# Editing a minibinder against a bacterial amidase

Our target was a bacterial amidase, a type of enzyme that hydrolyses amide bonds. The site was a patch made mostly of loops, and the binder was an 88-residue miniprotein.

The target sequence, possibly one domain of the enzyme: MQTIAYNRDAAVAYAKKWAFHRNPRYYNFDKVGGDCTNFVSQCIYAGCHVMNYTKDTGWYYSSPSNRAAGWSGVPYLYQFLISNRGIGPYASEVPQSMAEPGDIIQLGRYNGVWYHSLLITEKTDLDLLIATHTQDASGRPLSDYIRDQTRFLHIEGARQ

The starting binder: QSLEEYKEMIRSFPLDEFIDFMVELDEEYDDEKIKPLLKDYLKRELGEELFEKYEKKVKEEGAKNFSEMMNVYYEVVQEEKARRKRNQ

Predicted complex (target, then binder):
Amino acid sequence: MQTIAYNRDAAVAYAKKWAFHRNPRYYNFDKVGGDCTNFVSQCIYAGCHVMNYTKDTGWYYSSPSNRAAGWSGVPYLYQFLISNRGIGPYASEVPQSMAEPGDIIQLGRYNGVWYHSLLITEKTDLDLLIATHTQDASGRPLSDYIRDQTRFLHIEGARQ
Amino acid sequence: QSLEEYKEMIRSFPLDEFIDFMVELDEEYDDEKIKPLLKDYLKRELGEELFEKYEKKVKEEGAKNFSEMMNVYYEVVQEEKARRKRNQ
């Protein structure tokens, strides 16, 4: 098992291309709880091209009915990225100042519910600009979001 | 390349290759130019019975672009898989 670099430019390019569209290779989850994490997973995949097919606890998409919770669910993407010591992408939770384009932001409530995943497309002096689905955005500042909690997942690389 | 030549070519594509091809065509054409290719491919892929269900559902949901029509395809396939599992 070897470590490969996460291609941040490819992830950001994918995010910009698909921010206001739906890639027909994937099911559109807008009407069944939201598409934000499915979209972010697609961006990460564009940056590494490696899935983890561990049943239930992995990070994969083969079809709408054959996918990991980590592929499309906000808390499950976090759990996968932070704990992954095997195949696929992995991340560390970092302060906002250390987050970079291609990294992930998640928004949460004080009651512990994490409900939104965002892809960072640009870092400015005072803000992070993001892309996401449901509601679709590209280049939207993080400061525009009303939220109780925020966490930043820095993707360190991927293993293959 | 004529429409009929495209139809013949795409019939041999696995679904992933078909989708990639259509995304490239969609960047050069509007949705109305790709609809005949999508119809021809999905009729072969689903067979007549499931294709009729697909067409009815497209109309009921008002799916108008390539992505929305593929979403209906995924729903039809999932429903059919569930139906077959219930009948085992």
């Amino acid at each position: 098992m070897q470590t490969i670099a996460y291609n941040r430019d490819a992830a950001v390019a994918y995010a910009k291309k698909w921010a206001f569209h739906r890639n027909p290779r994937y099911y559109n989850f807008d009407k069944v709880g939201g598409d934000c994490t499915n979209f972010v997973s697609q961006c990460i995949y564009a940056g590494c091209h490696v899935m983890n097919y561990t049943k239930d606890t992995g990070w994969y998409y083969s079809s709408p009915s054959n996918r990991a919770a980590g592929w499309s669910g906000v808390p499950y993407l976090y759990q996968f990225l932070i704990s992954n010591r095997g195949i696929g992408p992995y991340a560390s939770e970092v302060p906002q100042s250390m987050a970079e384009p291609g990294d992930i932001i998640q928004l949460g409530r004080y009651n512990g519910v994490w409900y939104h995943s965002l892809l960072i497309t640009e870092k400015t002096d005072l803000d992070l600009l993001i892309a996401t689905h449901t509601q679709d955005a590209s280049g939207r500042p993080l400061s525009d979001y009303i939220r109780d909690q925020t966490r930043f997942l820095h993707i360190e690389g991927a293993r293959q | 390349q004529s429409l009929e030549e495209y139809k013949e070519m795409i019939r041999s594509f696995p679904l992933d290759e078909f989708i990639d091809f259509m995304v490239e065509l969609d960047e050069e054409y509007d949705d109305e130019k790709i609809k005949p290719l999508l119809k021809d491919y999905l009729k072969r892929e689903l067979g007549e019975e499931l294709f009729e269900k697909y067409e009815k559902k497209v109309k009921e949901e008002g799916a108008k672009n390539f992505s929305e029509m593929m979403n209906v395809y995924y729903e039809v396939v999932q429903e059919e898989k569930a139906r077959r599992k219930r009948n085992q």

Every structure and outcome here was predicted by computer, and none was tested at the bench.

Two binder helices met the site. Helix 2 faced the target's Lys17, Trp18, Pro24 and Arg25, while helix 5 followed the target loop from Arg22 to Asn28 and reached across to Pro64. Each round edited the best design so far, the incumbent, and only a variant that ranked higher replaced it.

## Round 1: D16Q + E75L

We began with two acidic binder residues. Asp16 only grazed target Arg25, while Glu75 lay against target Tyr27 and hydrogen-bonded to it. Against the incumbent, D16Q + E75L was predicted to bind worse.

Gln16 gained a hydrogen bond to Arg25, but Leu75 could only pack on Tyr27. Binder Ser67 also lost its hydrogen bond, and binder Gln78 its packing. The missing polar group at 75 may have mattered, though the edits were not separated.

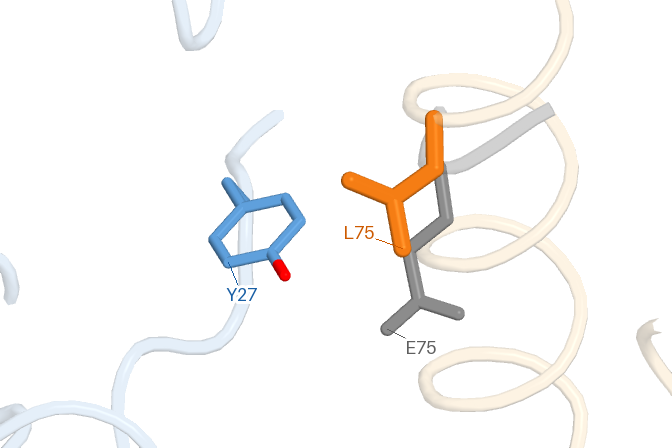
E75L beside target Tyr27, with the old side chain gray, the new one orange and the target's residues blue. Each close-up shows one of several predicted models, with close polar atoms joined by dashes; a bond that most other predictions lack is treated as absent in the text.

## Round 2: E75P

Next, binder Glu75, the partner of target Tyr27, became proline. According to the model, this probably lowered affinity a great deal.

The binder could no longer be placed with confidence. Proline lacks the backbone NH that a helix relies on, so it likely distorted helix 5.

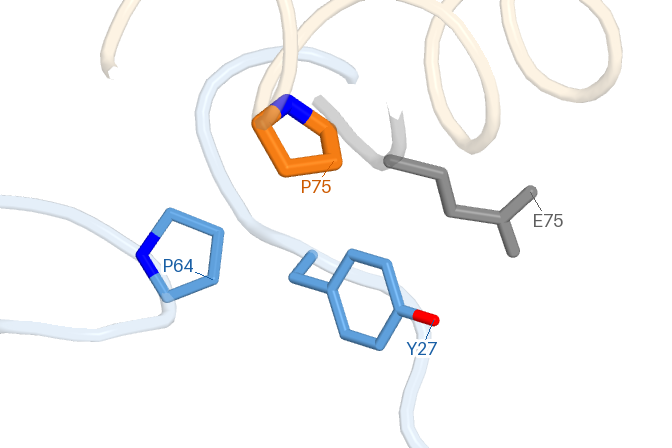
E75P laid onto the earlier design's pose, with target Tyr27 and Pro64.

## Round 3: Y74I + Q78V

Binder Tyr74 hydrogen-bonded to the backbone of target Pro24 and Arg25 and rested against both, as well as Tyr27 and Pro64. Binder Gln78 also leaned on Pro64. Following Y74I + Q78V, modelled binding was about unchanged, and the incumbent stayed.

Ile74 kept only the packing on Tyr27 and Pro64, and Val78 hardly reached the target. Binder Glu27 lost its salt bridge, but binder Glu68 found one with target Lys31, and binder Ser67 moved its hydrogen bond to target Asn28. Gains and losses may have cancelled.

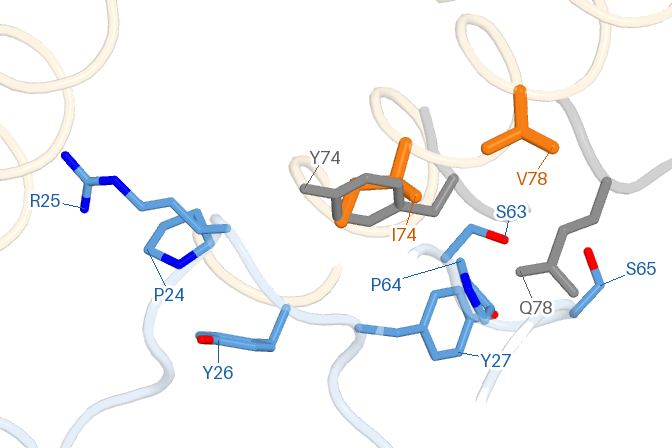
Y74I + Q78V with target Pro24 to Tyr27 and Ser63 to Ser65.

## Round 4: Q78Y

Here binder Gln78, resting on target Pro64, became tyrosine. Predicted affinity came out essentially flat.

The ring settled against target Ser65 instead, apparently trading one packing contact for another of similar worth.

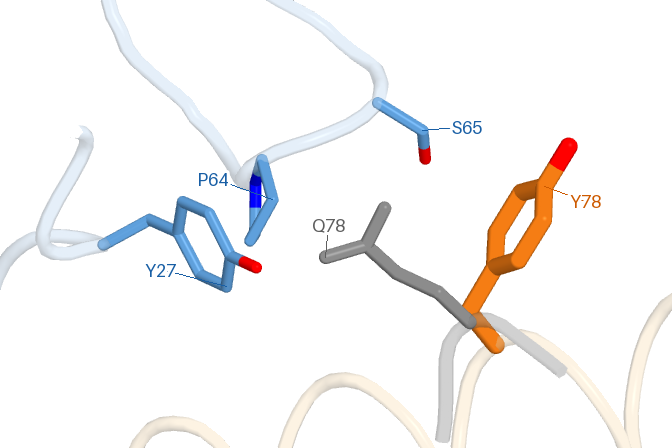
Q78Y with target Tyr27, Pro64 and Ser65.

## Round 5: D20A + S67Q

Binder Asp20 formed a salt bridge with target Arg25, and binder Ser67 touched target Arg22 and hydrogen-bonded to its backbone. The computed consequence of D20A + S67Q was weaker binding.

Ala20 made no lasting contact, while Gln67 lay against Arg22 and Pro24 without the hydrogen bond. Either lost polar interaction could have been responsible.

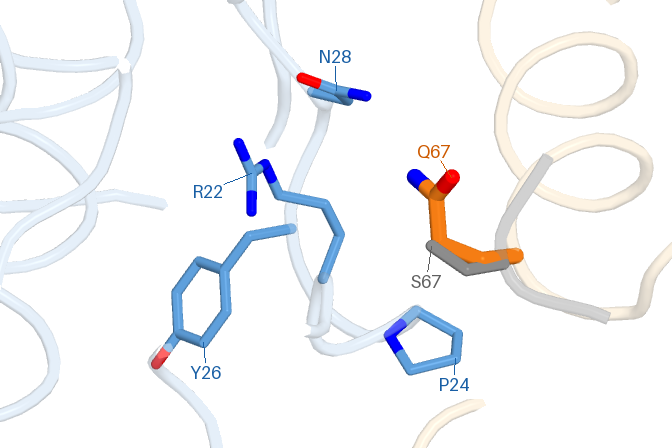
S67Q with target Arg22, Pro24, Tyr26 and Asn28.

## Round 6: I19E

In helix 2, binder Ile19 nestled against target Pro24 and Arg25. With glutamate there, predicted binding fell far below the incumbent's.

No reliable pose emerged. You might expect an acid to suit a neighbouring arginine, but this position probably lay too enclosed for a charge that prefers water.

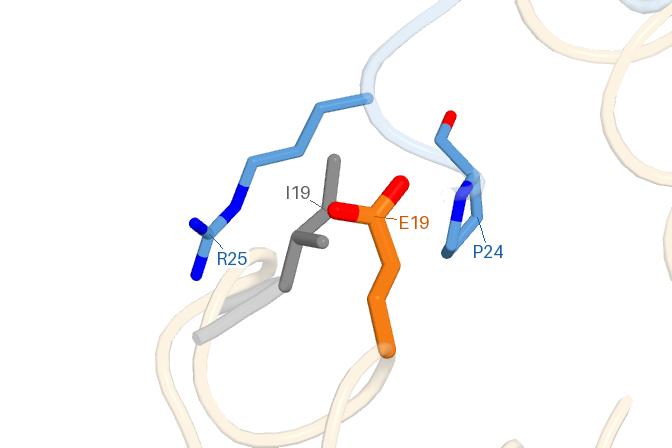
I19E with target Pro24 and Arg25.

## Round 7: I19T + E75D

The same Ile19 now became threonine, and binder Glu75, bonded to target Tyr27, was shortened to aspartate. The model suggested that affinity probably changed little, so neither edit was kept.

Thr19 still met Pro24 and Arg25, and Asp75 preserved both interactions with Tyr27, although binder Gln78 slipped off target Pro64. Threonine, uncharged and branched like isoleucine, seemed an adequate substitute.

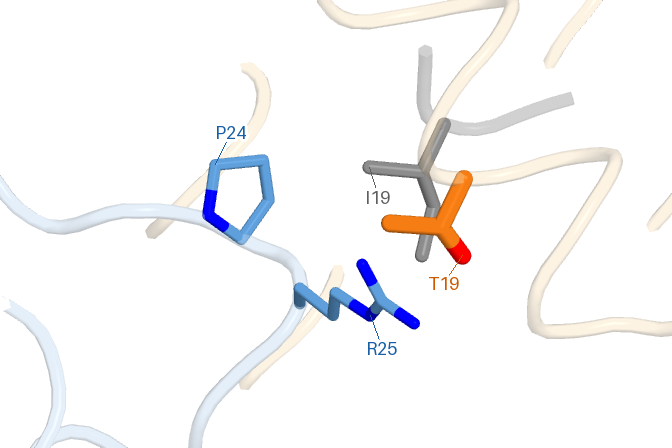
I19T with target Pro24 and Arg25.

## Round 8: Q78E

Binder Gln78, against target Pro64, exchanged its amide for a carboxylate. After this edit, the complex showed greatly improved predicted binding, and the variant became the incumbent.

Glu78 stayed on Pro64 and added a hydrogen bond to target Ser65, while binder Asp16 drew closer to target Arg25. A carboxylate is a strong hydrogen-bond acceptor, which plausibly gave it a hold that glutamine, valine and tyrosine had lacked.

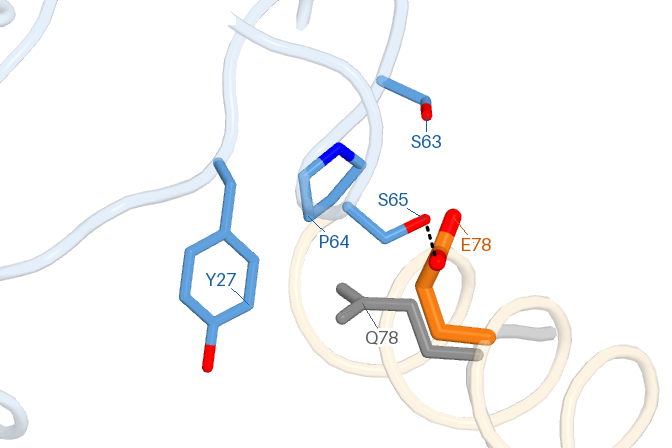
Q78E with target Tyr27, Ser63, Pro64 and Ser65.

## Round 9: I19V + M70K

Binder Ile19 and Met70 pressed on target Pro24 from different helices, with Ile19 also touching Arg25. For I19V + M70K, expected affinity went sharply down.

The model found no trustworthy arrangement for the complex. Valine was a modest change, so the likelier cause was lysine's charge beside the nonpolar proline ring, but neither edit was tried alone.

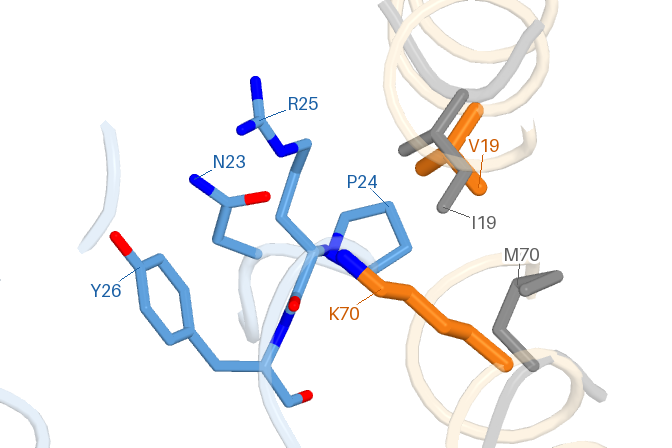
I19V + M70K laid onto the earlier design's pose, with target Asn23 to Tyr26.

## Round 10: D16P

By now binder Asp16 both touched target Arg25 and formed a salt bridge with it. The predicted effect of proline here was better binding, and D16P was carried forward.

Pro16 merely brushed Arg25, so the contacts did not explain the gain. Perhaps proline steadied the beginning of helix 2, since a helix accepts it most readily in its first turn.

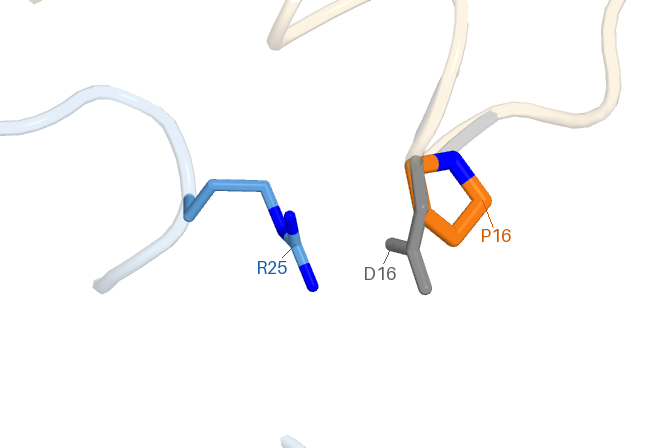
D16P with target Arg25.

## Round 11: P16I + N71D

Binder Pro16 skimmed target Arg25, while binder Asn71 lay on target Tyr27 and hydrogen-bonded to the backbone of Asn28. Compared with the incumbent, P16I + N71D was modelled to bind worse.

Ile16 packed against Arg25, and Asp71 kept both contacts, leaving no obvious culprit. Losing proline's rigidity or placing a charge at 71 could each have contributed.

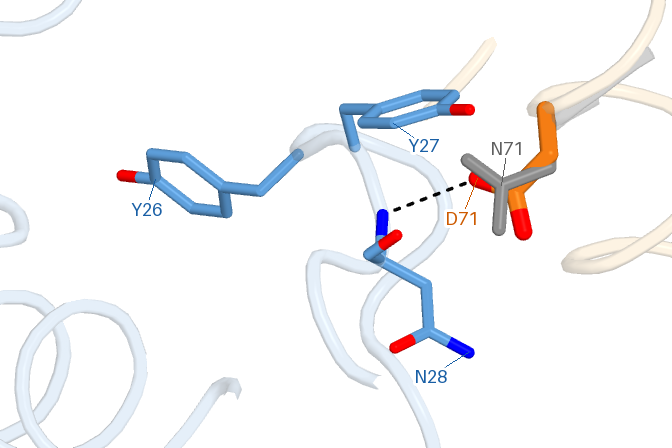
N71D with target Tyr26, Tyr27 and Asn28.

## Round 12: F13M + E75D

Binder Phe13 sat in a loop without any persistent target contact, and binder Glu75 held target Tyr27. By the model's estimate, F13M + E75D probably raised affinity, and both edits joined the incumbent.

Met13 made no steady contact either, and Asp75 engaged Tyr27 as before, but binder Pro16 and Asp20 now packed against target Arg25. Helix 2 may have settled differently. Neither edit could claim the credit alone, and E75D had brought no net gain alongside I19T.

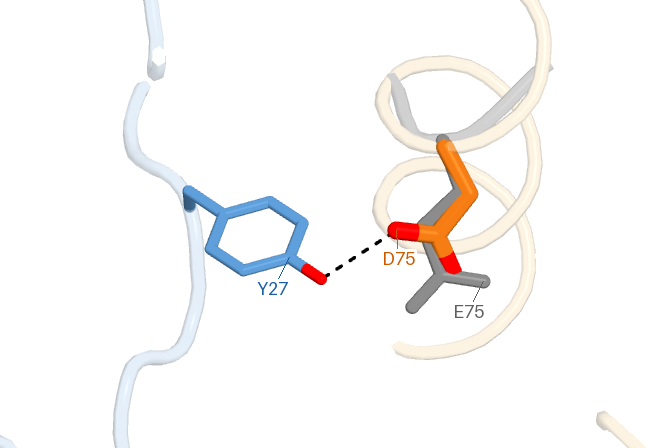
E75D with target Tyr27.

## Round 13: E27K + E78V

Binder Glu27 formed a salt bridge with target Lys17, and binder Glu78 lay across target Pro64 and Ser65, hydrogen-bonding to the serine. Following E27K + E78V, computed binding was severely impaired.

Lys27 put a positive charge next to Lys17, and Val78 retained only Pro64. Repulsion and the lost hydrogen bond were both plausible causes, in unknown shares.

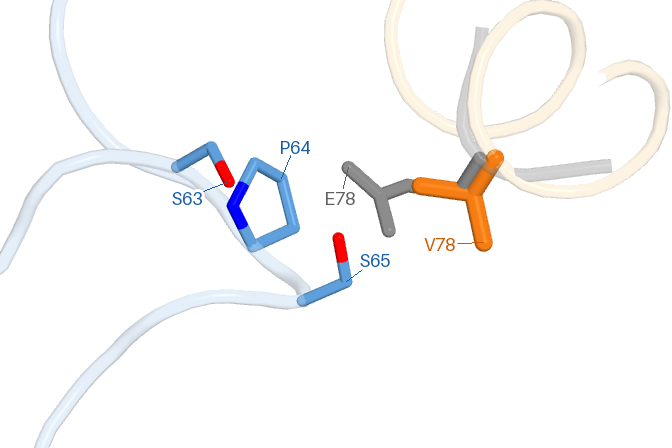
E78V with target Ser63, Pro64 and Ser65.

## Round 14: Y74R

Binder Tyr74 bonded to the backbone of target Pro24 and Arg25, with its ring against Tyr27 and Pro64. With arginine in its place, predicted affinity went down.

Arg74 kept those interactions and even added target Tyr26, yet binder Pro16 and Asp20 lost their packing on Arg25. Since isoleucine had been tolerated in round 3, albeit with a second edit, the trouble was perhaps positive charge near Arg25 more than the missing ring.

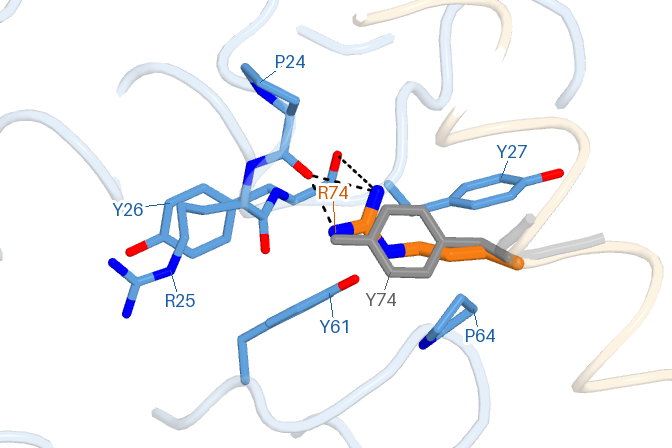
Y74R with target Pro24 to Tyr27, Tyr61 and Pro64.

## Round 15: D20A + D75E

Binder Asp20, packed and charge-paired with target Arg25, became alanine, while binder Asp75, on target Tyr27, returned to glutamate. The result for modelled binding was a decline.

Glu75 kept both interactions with Tyr27. Ala20 and binder Pro16 let go of Arg25, although binder Tyr74 gained contact with it. Both variants containing D20A had now fared worse, which pointed to the salt bridge without isolating it.

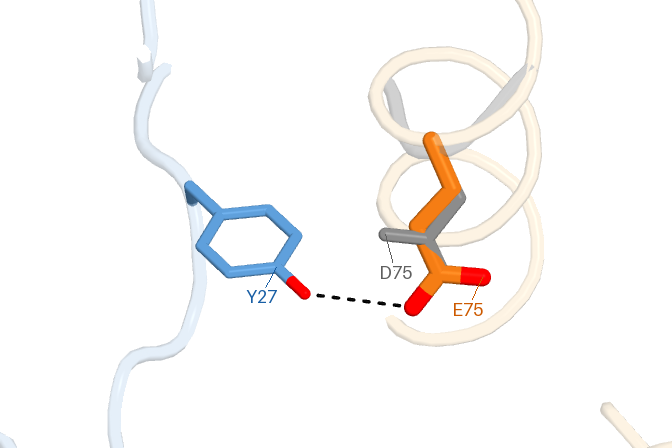
D75E with target Tyr27.

## Round 16: N71Q

Binder Asn71, touching target Tyr27 and bonded to the backbone of Asn28, was lengthened to glutamine. Predicted binding was roughly equivalent to the incumbent's, so asparagine stayed.

Gln71 bonded to the backbone of both target Tyr26 and Asn28, while binder Asp75 lost its packing on Tyr27. Either neutral amide seemed to suit this loop.

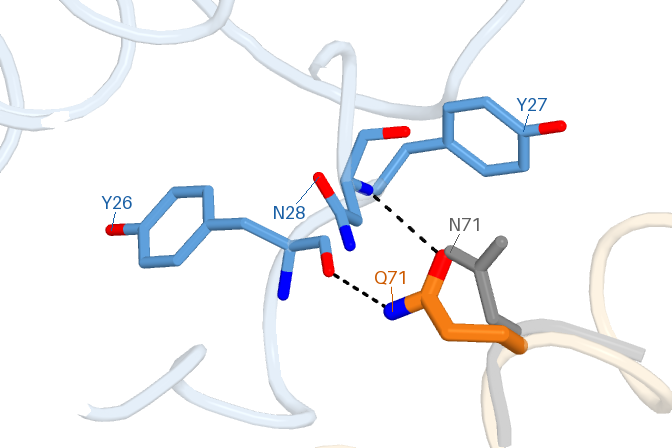
N71Q with target Tyr26, Tyr27 and Asn28.

## Round 17: S67D

Binder Ser67 hydrogen-bonded to the backbone of target Arg22. In the model, aspartate here probably left affinity much as it was, and the edit was not kept.

Asp67 made only glancing contact with Arg22 and Pro24, suggesting that serine's hydrogen bond was dispensable.

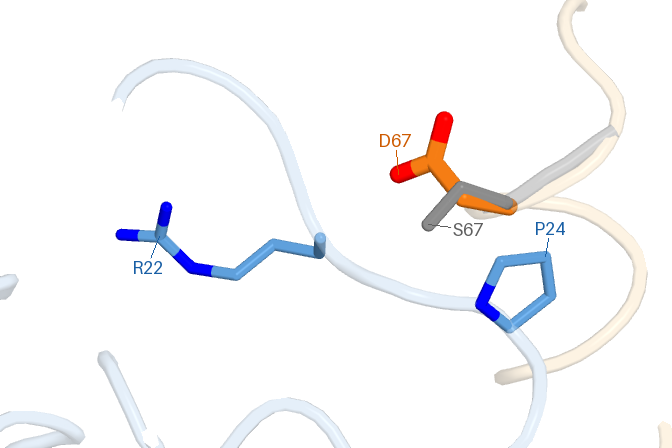
S67D with target Arg22 and Pro24.

## Round 18: N71E

Binder Asn71, still against target Tyr27 and bonded to the Asn28 backbone, became glutamate. After this edit, the complex showed poorer predicted binding.

Glu71 bonded to Asn28 and packed against it but left Tyr27, and binder Asp75 lost its packing there too. Because the similarly sized glutamine had been tolerated, negative charge was the likely problem, consistent with round 11.

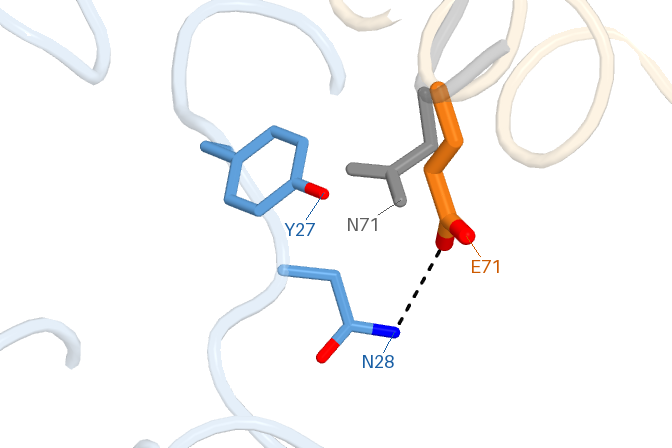
N71E with target Tyr27 and Asn28.

## F13M + D16P + E75D + Q78E

The best design overall was the incumbent from round 12. With these four edits it ranked far above the start, and its interface was predicted with confidence.

Its sequence: QSLEEYKEMIRSMPLPEFIDFMVELDEEYDDEKIKPLLKDYLKRELGEELFEKYEKKVKEEGAKNFSEMMNVYYDVVEEEKARRKRNQ

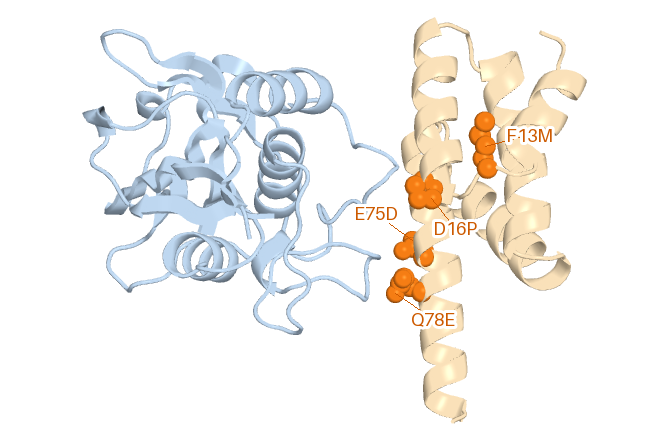
The whole final complex, with the target pale blue, the binder pale orange and the side chains that differ from the start as orange spheres.

So what did this target want? At the centre, the predictions favored an uncharged, largely hydrophobic surface around target Pro24, supplied by binder Ile19, Val23, Phe66 and Met70, with threonine apparently tolerated at 19. Along the adjoining loop they favored a neutral amide at binder position 71 and a bulky, uncharged side chain at 74.

Around that centre, they favored binder acids with specific target partners: Asp20 with Arg25, Glu27 with Lys17, an acid at 75 with Tyr27 and, most clearly, Glu78 with Ser65. The first three rested largely on paired edits. Proline suited binder position 16, and position 67 accepted serine or aspartate.

The predictions argued against an acid at binder position 19 or 71, arginine at 74 and proline at 75. Less certainly, they also argued against lysine at 27 or 70 and against removing the acid at 20.